# Designing a Minibinder for a MerR Family Regulator

Our target is a MerR family transcriptional regulator from the Terrabacteria group.

Target sequence: MATERLDTEPMHVLTPPGSMPPERLYMTGDLRALTGLTRTHMDFYLREGIVQPTLRTESGYLLFDAAELETLRAVLRWREEGIAIREIRGRLGRPAAH

Starting binder sequence: PPLSEEEEDAMADAVMDFFMLMERYFKAGNAEEFERQYKRRLRKASPEAQKEMREAYEEFERMVRERRQ

Folding the sequences together gives this model.
Amino acid sequence: MATERLDTEPMHVLTPPGSMPPERLYMTGDLRALTGLTRTHMDFYLREGIVQPTLRTESGYLLFDAAELETLRAVLRWREEGIAIREIRGRLGRPAAH
Amino acid sequence: PPLSEEEEDAMADAVMDFFMLMERYFKAGNAEEFERQYKRRLRKASPEAQKEMREAYEEFERMVRERRQ
């Protein structure tokens, strides 16, 4: 006996079929505030494919989930340990885009 | 011609080391060592790494101006 209740407020959150509930999503500025990275440092990681957005809005803004924040934190820790980018890419499974 | 994969890795390693070092000196407020290390690393860097380093330097300059209010 399925409920007929539609949550139809202007969110357009139709019945989300099998999708995960929204988790905290971060913009690049949020990640920078949480990690202390400069914008140019973050932009470099994005261009190198070390950090990857979870989602992209229709307007082109990048969004990152909590797992990606933890990935960024791990990368920063590995660089503090002197781990080369080739090894980092291997650990992440994120090869260079040639 | 595009960089080889090995050249890309070397450039990226140099740039990542640069970011960490400059951010460390910047946070410590050591302006003299910050400038010395910037010039030293810029001089030795490939053209591709230099582009990244100059963009980063411009951002650090903006942050300094914001702190002087």
């Amino acid at each position: 006996m399925a409920t007929e209740r539609l949550d139809t407020e202007p969110m357009h959150v139709l019945t989300p079929p099998g999708s995960m509930p929204p988790e905290r999503l971060y913009m690049t500025g949020d990640l920078r505030a949480l990690t202390g990275l400069t914008r140019t440092h973050m932009d470099f990681y994005l261009r190198e494919g070390i950090v990857q957005p979870t989602l992209r809005t229709e307007s082109g803004y990048l969004l990152f989930d909590a797992a990606e924040l933890e990935t960024l934190r791990a990368v920063l820790r590995w660089r503090e340990e002197g781990i080369a980018i080739r090894e980092i890419r291997g650990r992440l499974g994120r090869p260079a885009a040639h | 011609p595009p960089l080889s994969e090995e050249e890309e890795d070397a450039m990226a390693d140099a740039v990542m080391d640069f970011f960490m070092l400059m951010e460390r000196y910047f946070k410590a407020g050591n302006a003299e060592e910050f400038e010395r290390q910037y010039k030293r690393r810029l001089r030795k860097a490939s053209p591709e790494a230099q582009k990244e380093m100059r963009e980063a330097y411009e951002e650090f300059e903006r942050m300094v101006r914001e702190r002087r209010q």

Every structure and outcome we discuss comes from computational prediction, and none from measurement.

## The third helix and the hydrophobic center

We begin with E59A, in the binder's third helix. E59 forms a salt bridge with the target's R32, rests against T38, R39 and T40, and hydrogen bonds to the backbone of R39 and T40 and to the T40 side chain. With alanine here, the design is predicted to bind far worse, and no reliable bound arrangement emerges. A methyl group can make none of those polar interactions, so the glutamate looks like an anchor.

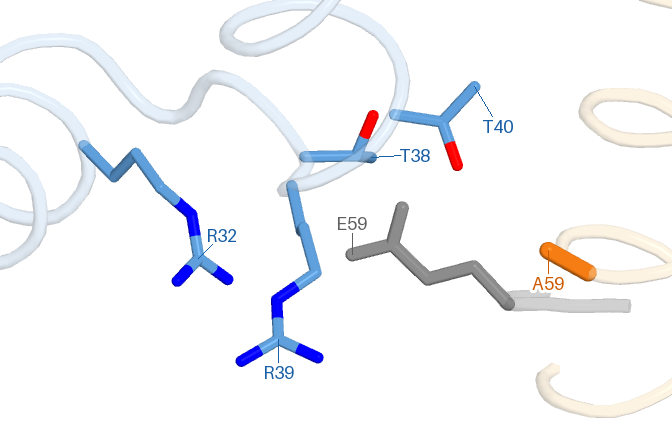
Binder substitution E59A, with the old side chain in gray, the new one in orange, and target residues R32, T38, R39 and T40 in blue. Only one of the repeated predictions is pictured each time, with dashes for its possible hydrogen bonds; a bond that most other predictions lack is treated as absent in the text.

Next comes M16L, in the first helix, where methionine sits among the target's F44, Y45, R79 and I85. This design is predicted to bind better and becomes the incumbent, the design we build on. Leucine keeps the same neighbors, while the packing against target T40 passes from binder E59 to A56. The contacts don't explain the gain, though a less flexible side chain may pay less to settle into the same space.

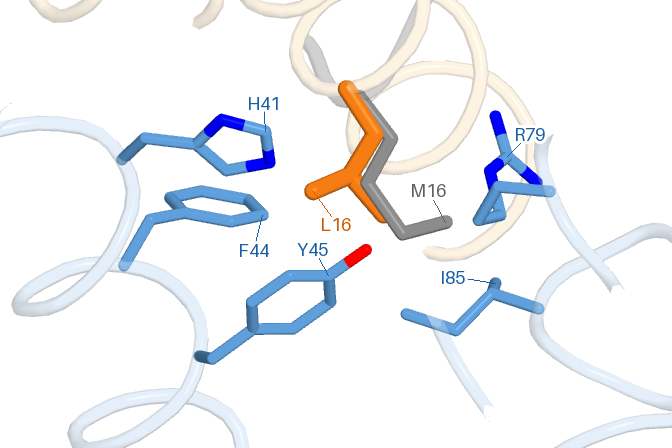
Binder substitution M16L among target residues H41, F44, Y45, R79 and I85.

With leucine in place, consider E55A, at a third-helix glutamate that only grazes the target's T40. Predicted binding is about the same, so the incumbent stays. Alanine grazes T40 too, which suggests that this glutamate contributes little.

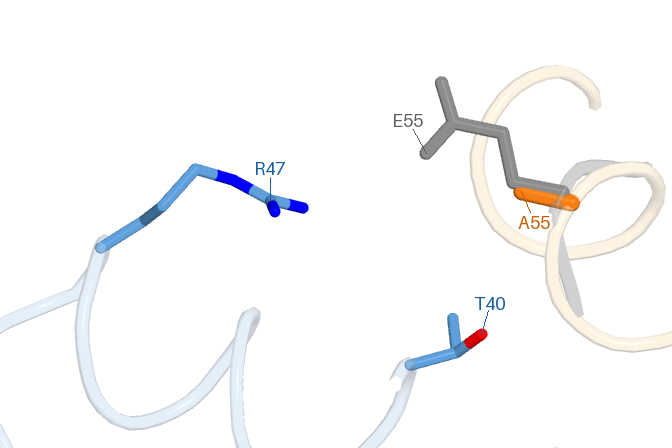
Binder substitution E55A near target residues T40 and R47.

## Along the first helix

D9E/D13K/F19W changes three first-helix positions. Binder D9 touches the target's I85 and pairs with R86. Binder D13 forms a salt bridge with target R79, lies against A84 and I85, and hydrogen bonds to the I85 backbone. Binder F19 rests on the target's T40, H41 and F44.

The combination is predicted to bind far worse, and the binder cannot be placed with confidence. Lysine may be repelled by R79, and tryptophan may be too bulky, but we cannot separate the effects.

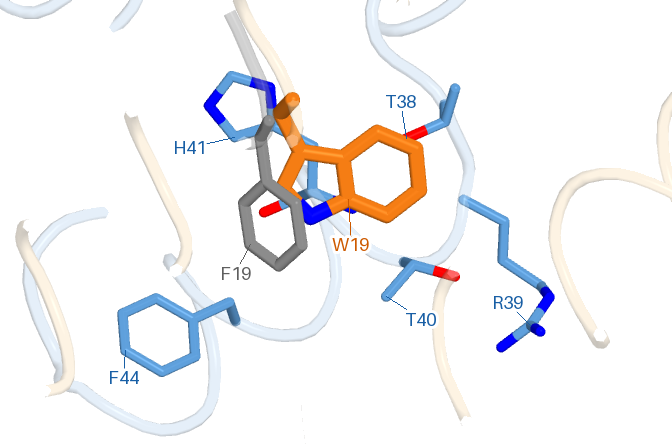
Binder substitution F19W, laid onto the earlier design's pose, with target residues T38, R39, T40, H41 and F44.

What about D13E alone, which lengthens the acid facing the target's R79? It is predicted to bind about as well as the incumbent and is not kept. Glutamate preserves the salt bridge and the bond to the target's I85 backbone. Elsewhere, binder E23 loses its hold on target T38, and binder E8 approaches the like charge of target E48. The longer side chain seems to be accommodated with some readjustment.

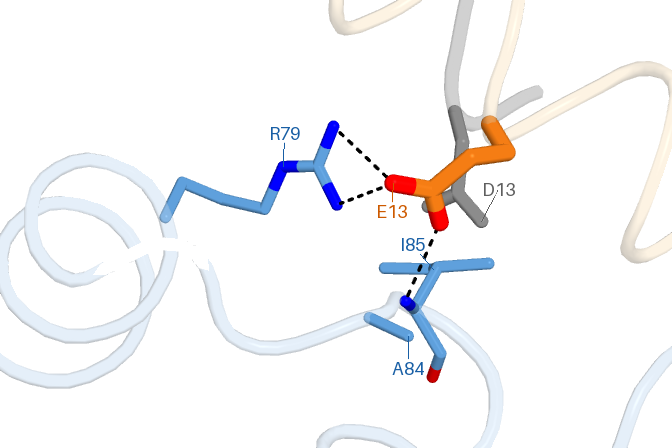
Binder substitution D13E beside target residues R79, A84 and I85.

## Around the target's T38, T40 and H41

In L16W/F19Q/E59Q, we change the leucine beside the target's F44 and Y45, the phenylalanine over T40, H41 and F44, and the glutamate paired with R32. The result is predicted to bind far worse. There is no dependable complex to inspect, but crowding at 16, lost hydrophobic surface at 19 and lost charge at 59 are all plausible causes.

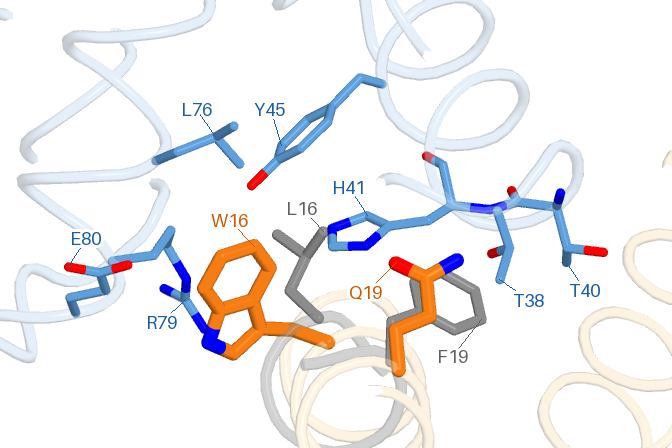
Binder substitutions L16W and F19Q, laid onto the earlier design's pose, with target residues including T40, H41, Y45 and R79.

Now take E23D/E55Q/E59D. Binder E23, in the first helix, hydrogen bonds to the target's T38 and H41, including the T38 backbone. Binder E55 skims target T40, and binder E59 holds R32 and the backbone of R39 and T40.

This design is predicted to bind far worse. D23 makes no lasting contact, Q55 still skims T40, and D59 keeps only its hydrogen bonding to T40. Aspartate has glutamate's charge but is one carbon shorter, so the likely problem is reach, at 23, 59 or both.

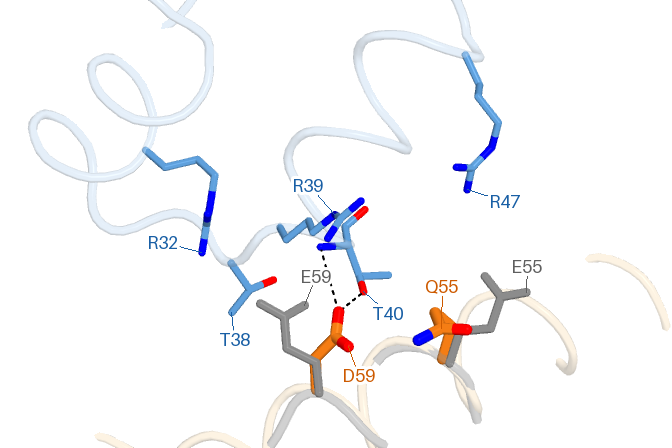
Binder substitutions E59D and E55Q with target residues R32, T38, R39, T40 and R47.

D13Q/F19Y/E23D alters the aspartate paired with the target's R79, the ring lying on F44, and the glutamate bonded to T38 and H41. Together they give a design predicted to bind far worse. Binder Y19 keeps its packing and adds a hydrogen bond to the target's T40 backbone, but D23 again disengages. Q13 still holds the target's I85 backbone, while R79 loses its salt bridges to binder positions 13 and 17. The short aspartate is a recurring suspect, although it is never tested alone.

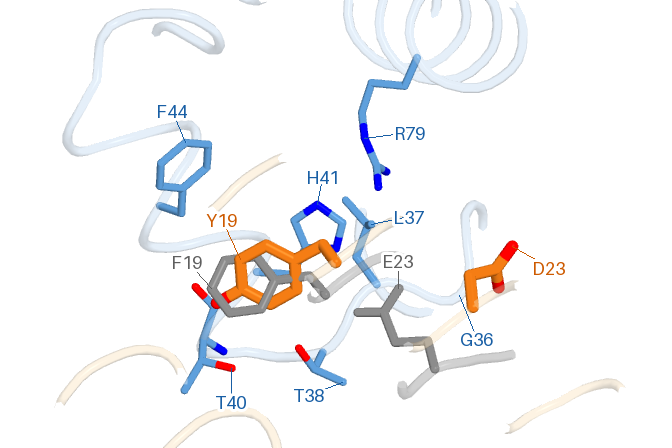
Binder substitutions F19Y and E23D with target residues including T38, T40, H41 and F44.

E5F/D9L/E23L swaps three first-helix acids for hydrophobic residues. On the target, E5 only brushes R86, D9 meets I85 and R86, and E23 bonds to T38 and H41. Predicted binding is far worse, with no trustworthy placement of the binder. Leucine cannot supply the hydrogen bonds at 23 or the salt bridge at 9, and either loss could matter.

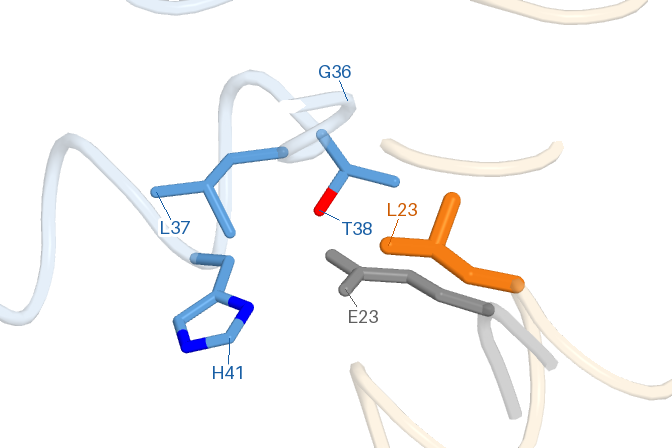
Binder substitution E23L, laid onto the earlier design's pose, with target residues G36, L37, T38 and H41.

## The surface around the target's F44

Our next design is L16F/D17E/E59D. Binder L16 nestles among the target's F44, Y45, R79 and I85, while binder D17 and E59 pair with R79 and R32, respectively. It is predicted to bind far worse, and its bound geometry is uncertain. Phenylalanine may overfill the space, and changing the acids' lengths may misplace their charges. No single substitution can take the blame.

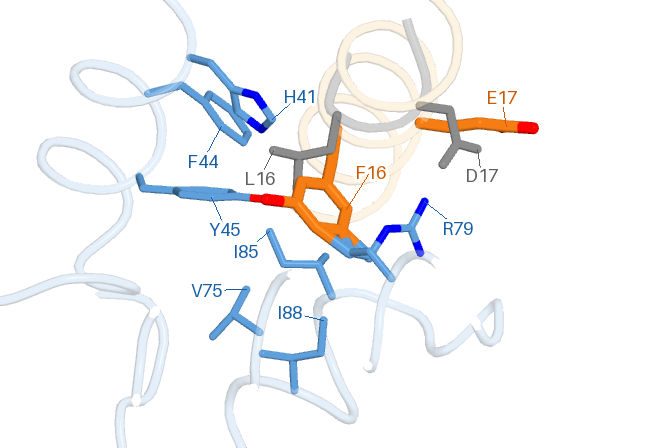
Binder substitutions L16F and D17E with target residues including F44, Y45, R79 and I85.

F19M replaces the ring covering the target's T40, H41 and F44 with a flexible hydrophobic chain. Predicted binding hardly changes, and phenylalanine stays. Methionine reaches the same residues, so an aromatic ring appears unnecessary here.

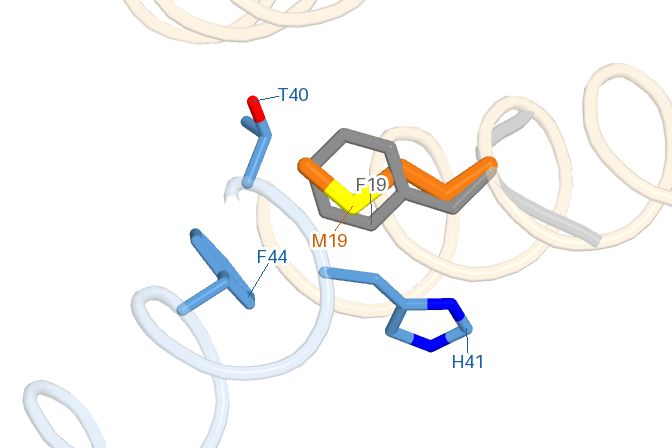
Binder substitution F19M against target residues T40, H41 and F44.

F19G takes the side chain off that same patch altogether. This design is predicted to bind far worse, and it yields no convincing complex. Read alongside methionine, it suggests that position 19 needs hydrophobic bulk, although glycine may also destabilize the helix.

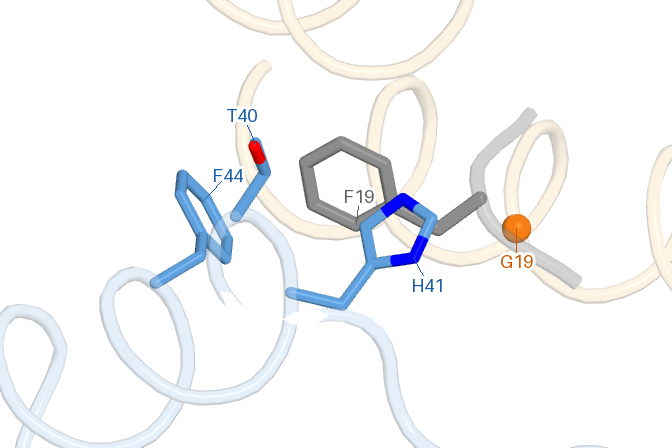
Binder substitution F19G against target residues T40, H41 and F44.

## The rim and the polar contacts

Now we try E8H/E48A/A56G. Neither the binder's E8, in the first helix, nor its E48, in the third, has a steady partner on the target. Binder A56 leans on target T40.

The design is predicted to bind better, and all three substitutions pass into the new incumbent. H8 touches and hydrogen bonds to the target's own E48. Binder A48 remains out of contact, G56 only grazes T40, and binder M11 now packs against target F44. Placing a hydrogen-bond donor near a target acid is an attractive explanation, but no design isolates it.

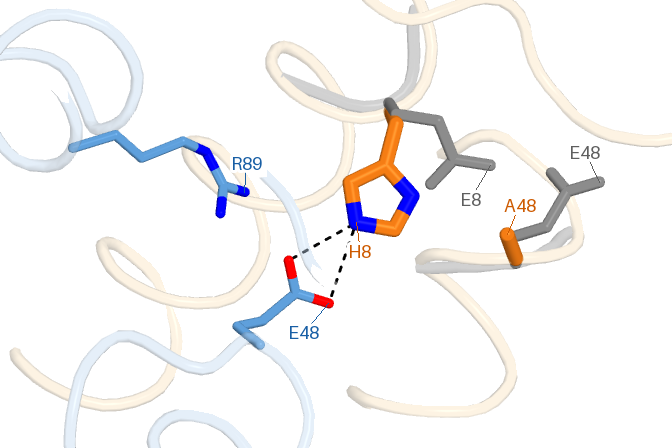
Binder substitutions E8H and E48A with the target's E48 and R89.

On this background comes F19Q/M22Q/E23N. Binder F19 covers the target's T40, H41 and F44, binder M22 touches T38, and binder E23 lies against L37 while bonding to T38 and H41.

With these three amides, the design is predicted to bind worse. Q19 touches only H41, Q22 loses steady contact, and N23 bonds only to H41. Binder E59 gains a hydrogen bond to T38 but gives up target R32, and binder D9 picks up target R86. The changed side chains probably cover this patch too sparsely.

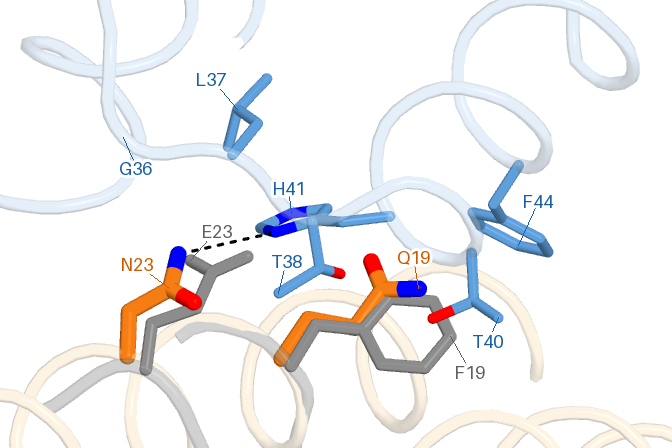
Binder substitutions E23N and F19Q with target residues including L37, T38, T40, H41 and F44.

D13N removes the charge from the aspartate that holds the target's R79 and the I85 backbone. We see about the same predicted binding, so aspartate remains. Asparagine hydrogen bonds to R79 in place of the salt bridge and keeps the I85 bond, while binder D9 switches from target R89 to R86. At position 13, hydrogen bonding seems to matter more than negative charge.

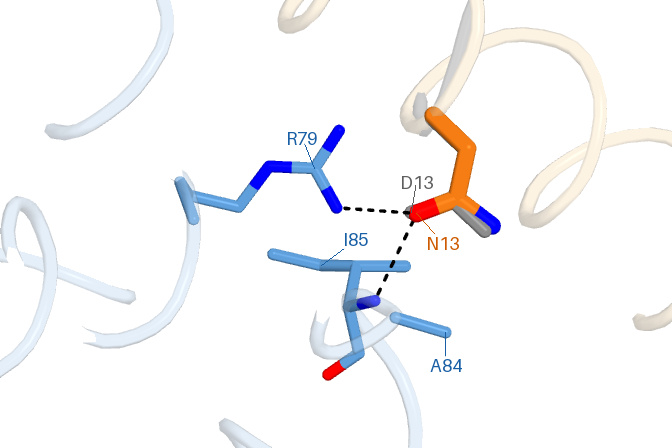
Binder substitution D13N beside target residues R79, A84 and I85.

## The second helix and the central patch

R40K changes an arginine in the binder's second helix that has no persistent contact with the target. The design is predicted to bind much as the incumbent does and is set aside. Lysine finds no partner either, as we might expect for a conservative change away from the interface.

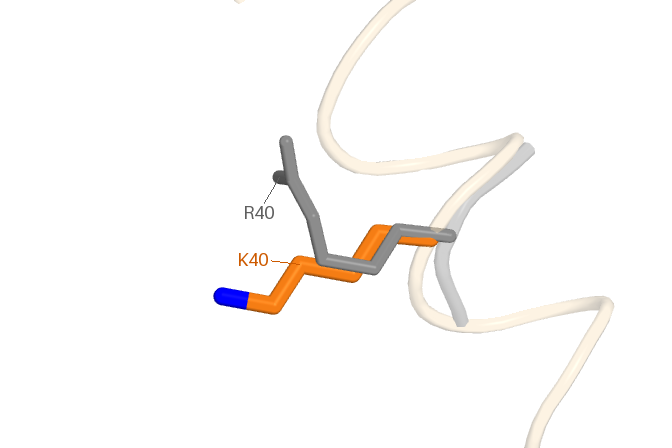
Binder substitution R40K, with no target residue close enough to be drawn.

L16I/F19L/E52D changes three binder residues that all touch the target's F44. L16 also meets the target's Y45, R79 and I85, F19 meets T40 and H41, and E52, in the third helix, forms a salt bridge with R47.

Predicted binding is about level, and the incumbent stands. I16 and D52 keep their partners, L19 retains T40 and H41 but loses F44, and binder M20 gains contact with target R79. This patch appears to tolerate modest changes of shape when the chemistry is preserved.

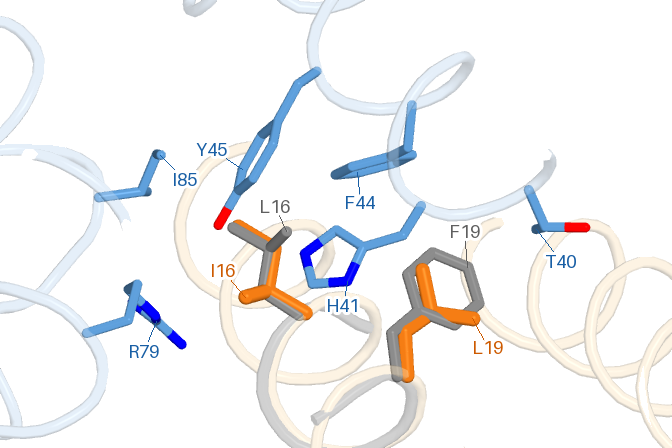
Binder substitutions L16I and F19L with target residues T40, H41, F44, Y45, R79 and I85.

## What this target wants

The best design overall carries E8H/M16L/E48A/A56G. It is predicted to bind far better than the starting design, and its interface is modelled with confidence.

Final binder sequence: PPLSEEEHDAMADAVLDFFMLMERYFKAGNAEEFERQYKRRLRKASPAAQKEMREGYEEFERMVRERRQ

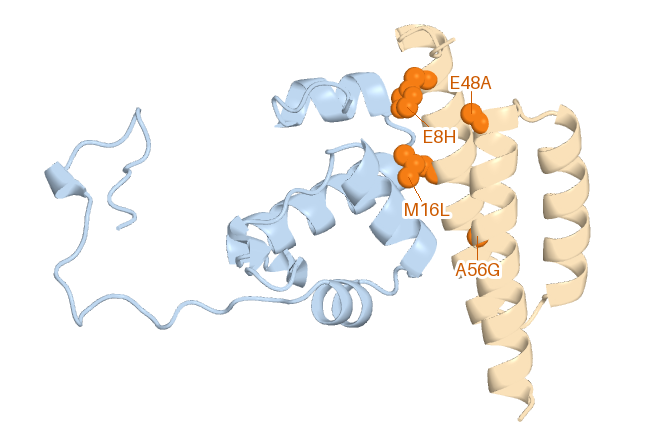
The whole final complex, with the target in pale blue, the binder in pale orange, and side chains that differ from the start as orange spheres.

The predictions favor a first helix that lays hydrophobic side chains around the target's F44, using binder positions 11, 12, 15, 16 and 19. At 16, leucine is preferred to methionine. At 19, phenylalanine or methionine serves, and isoleucine at 16 with leucine at 19 is tolerated in combination.

Beside that center, they favor glutamates at binder positions 23 and 59, long enough to reach the target's stretch from T38 to H41 and, for E59, to pair with R32. The evidence is most direct at 59. Position 13 accepts aspartate, glutamate or asparagine, each engaging the target's R79 and I85 backbone. Binder acids at 9, 17 and 52 meet target arginines, and histidine at 8 may help opposite target E48.

The predictions argue against alanine at 59 and glycine at 19. With less certainty, because the substitutions come in groups, they also disfavor shortening or neutralizing the glutamates at 23 and 59, aromatic rings at 16, lysine at 13, and glutamine, tyrosine or tryptophan at 19.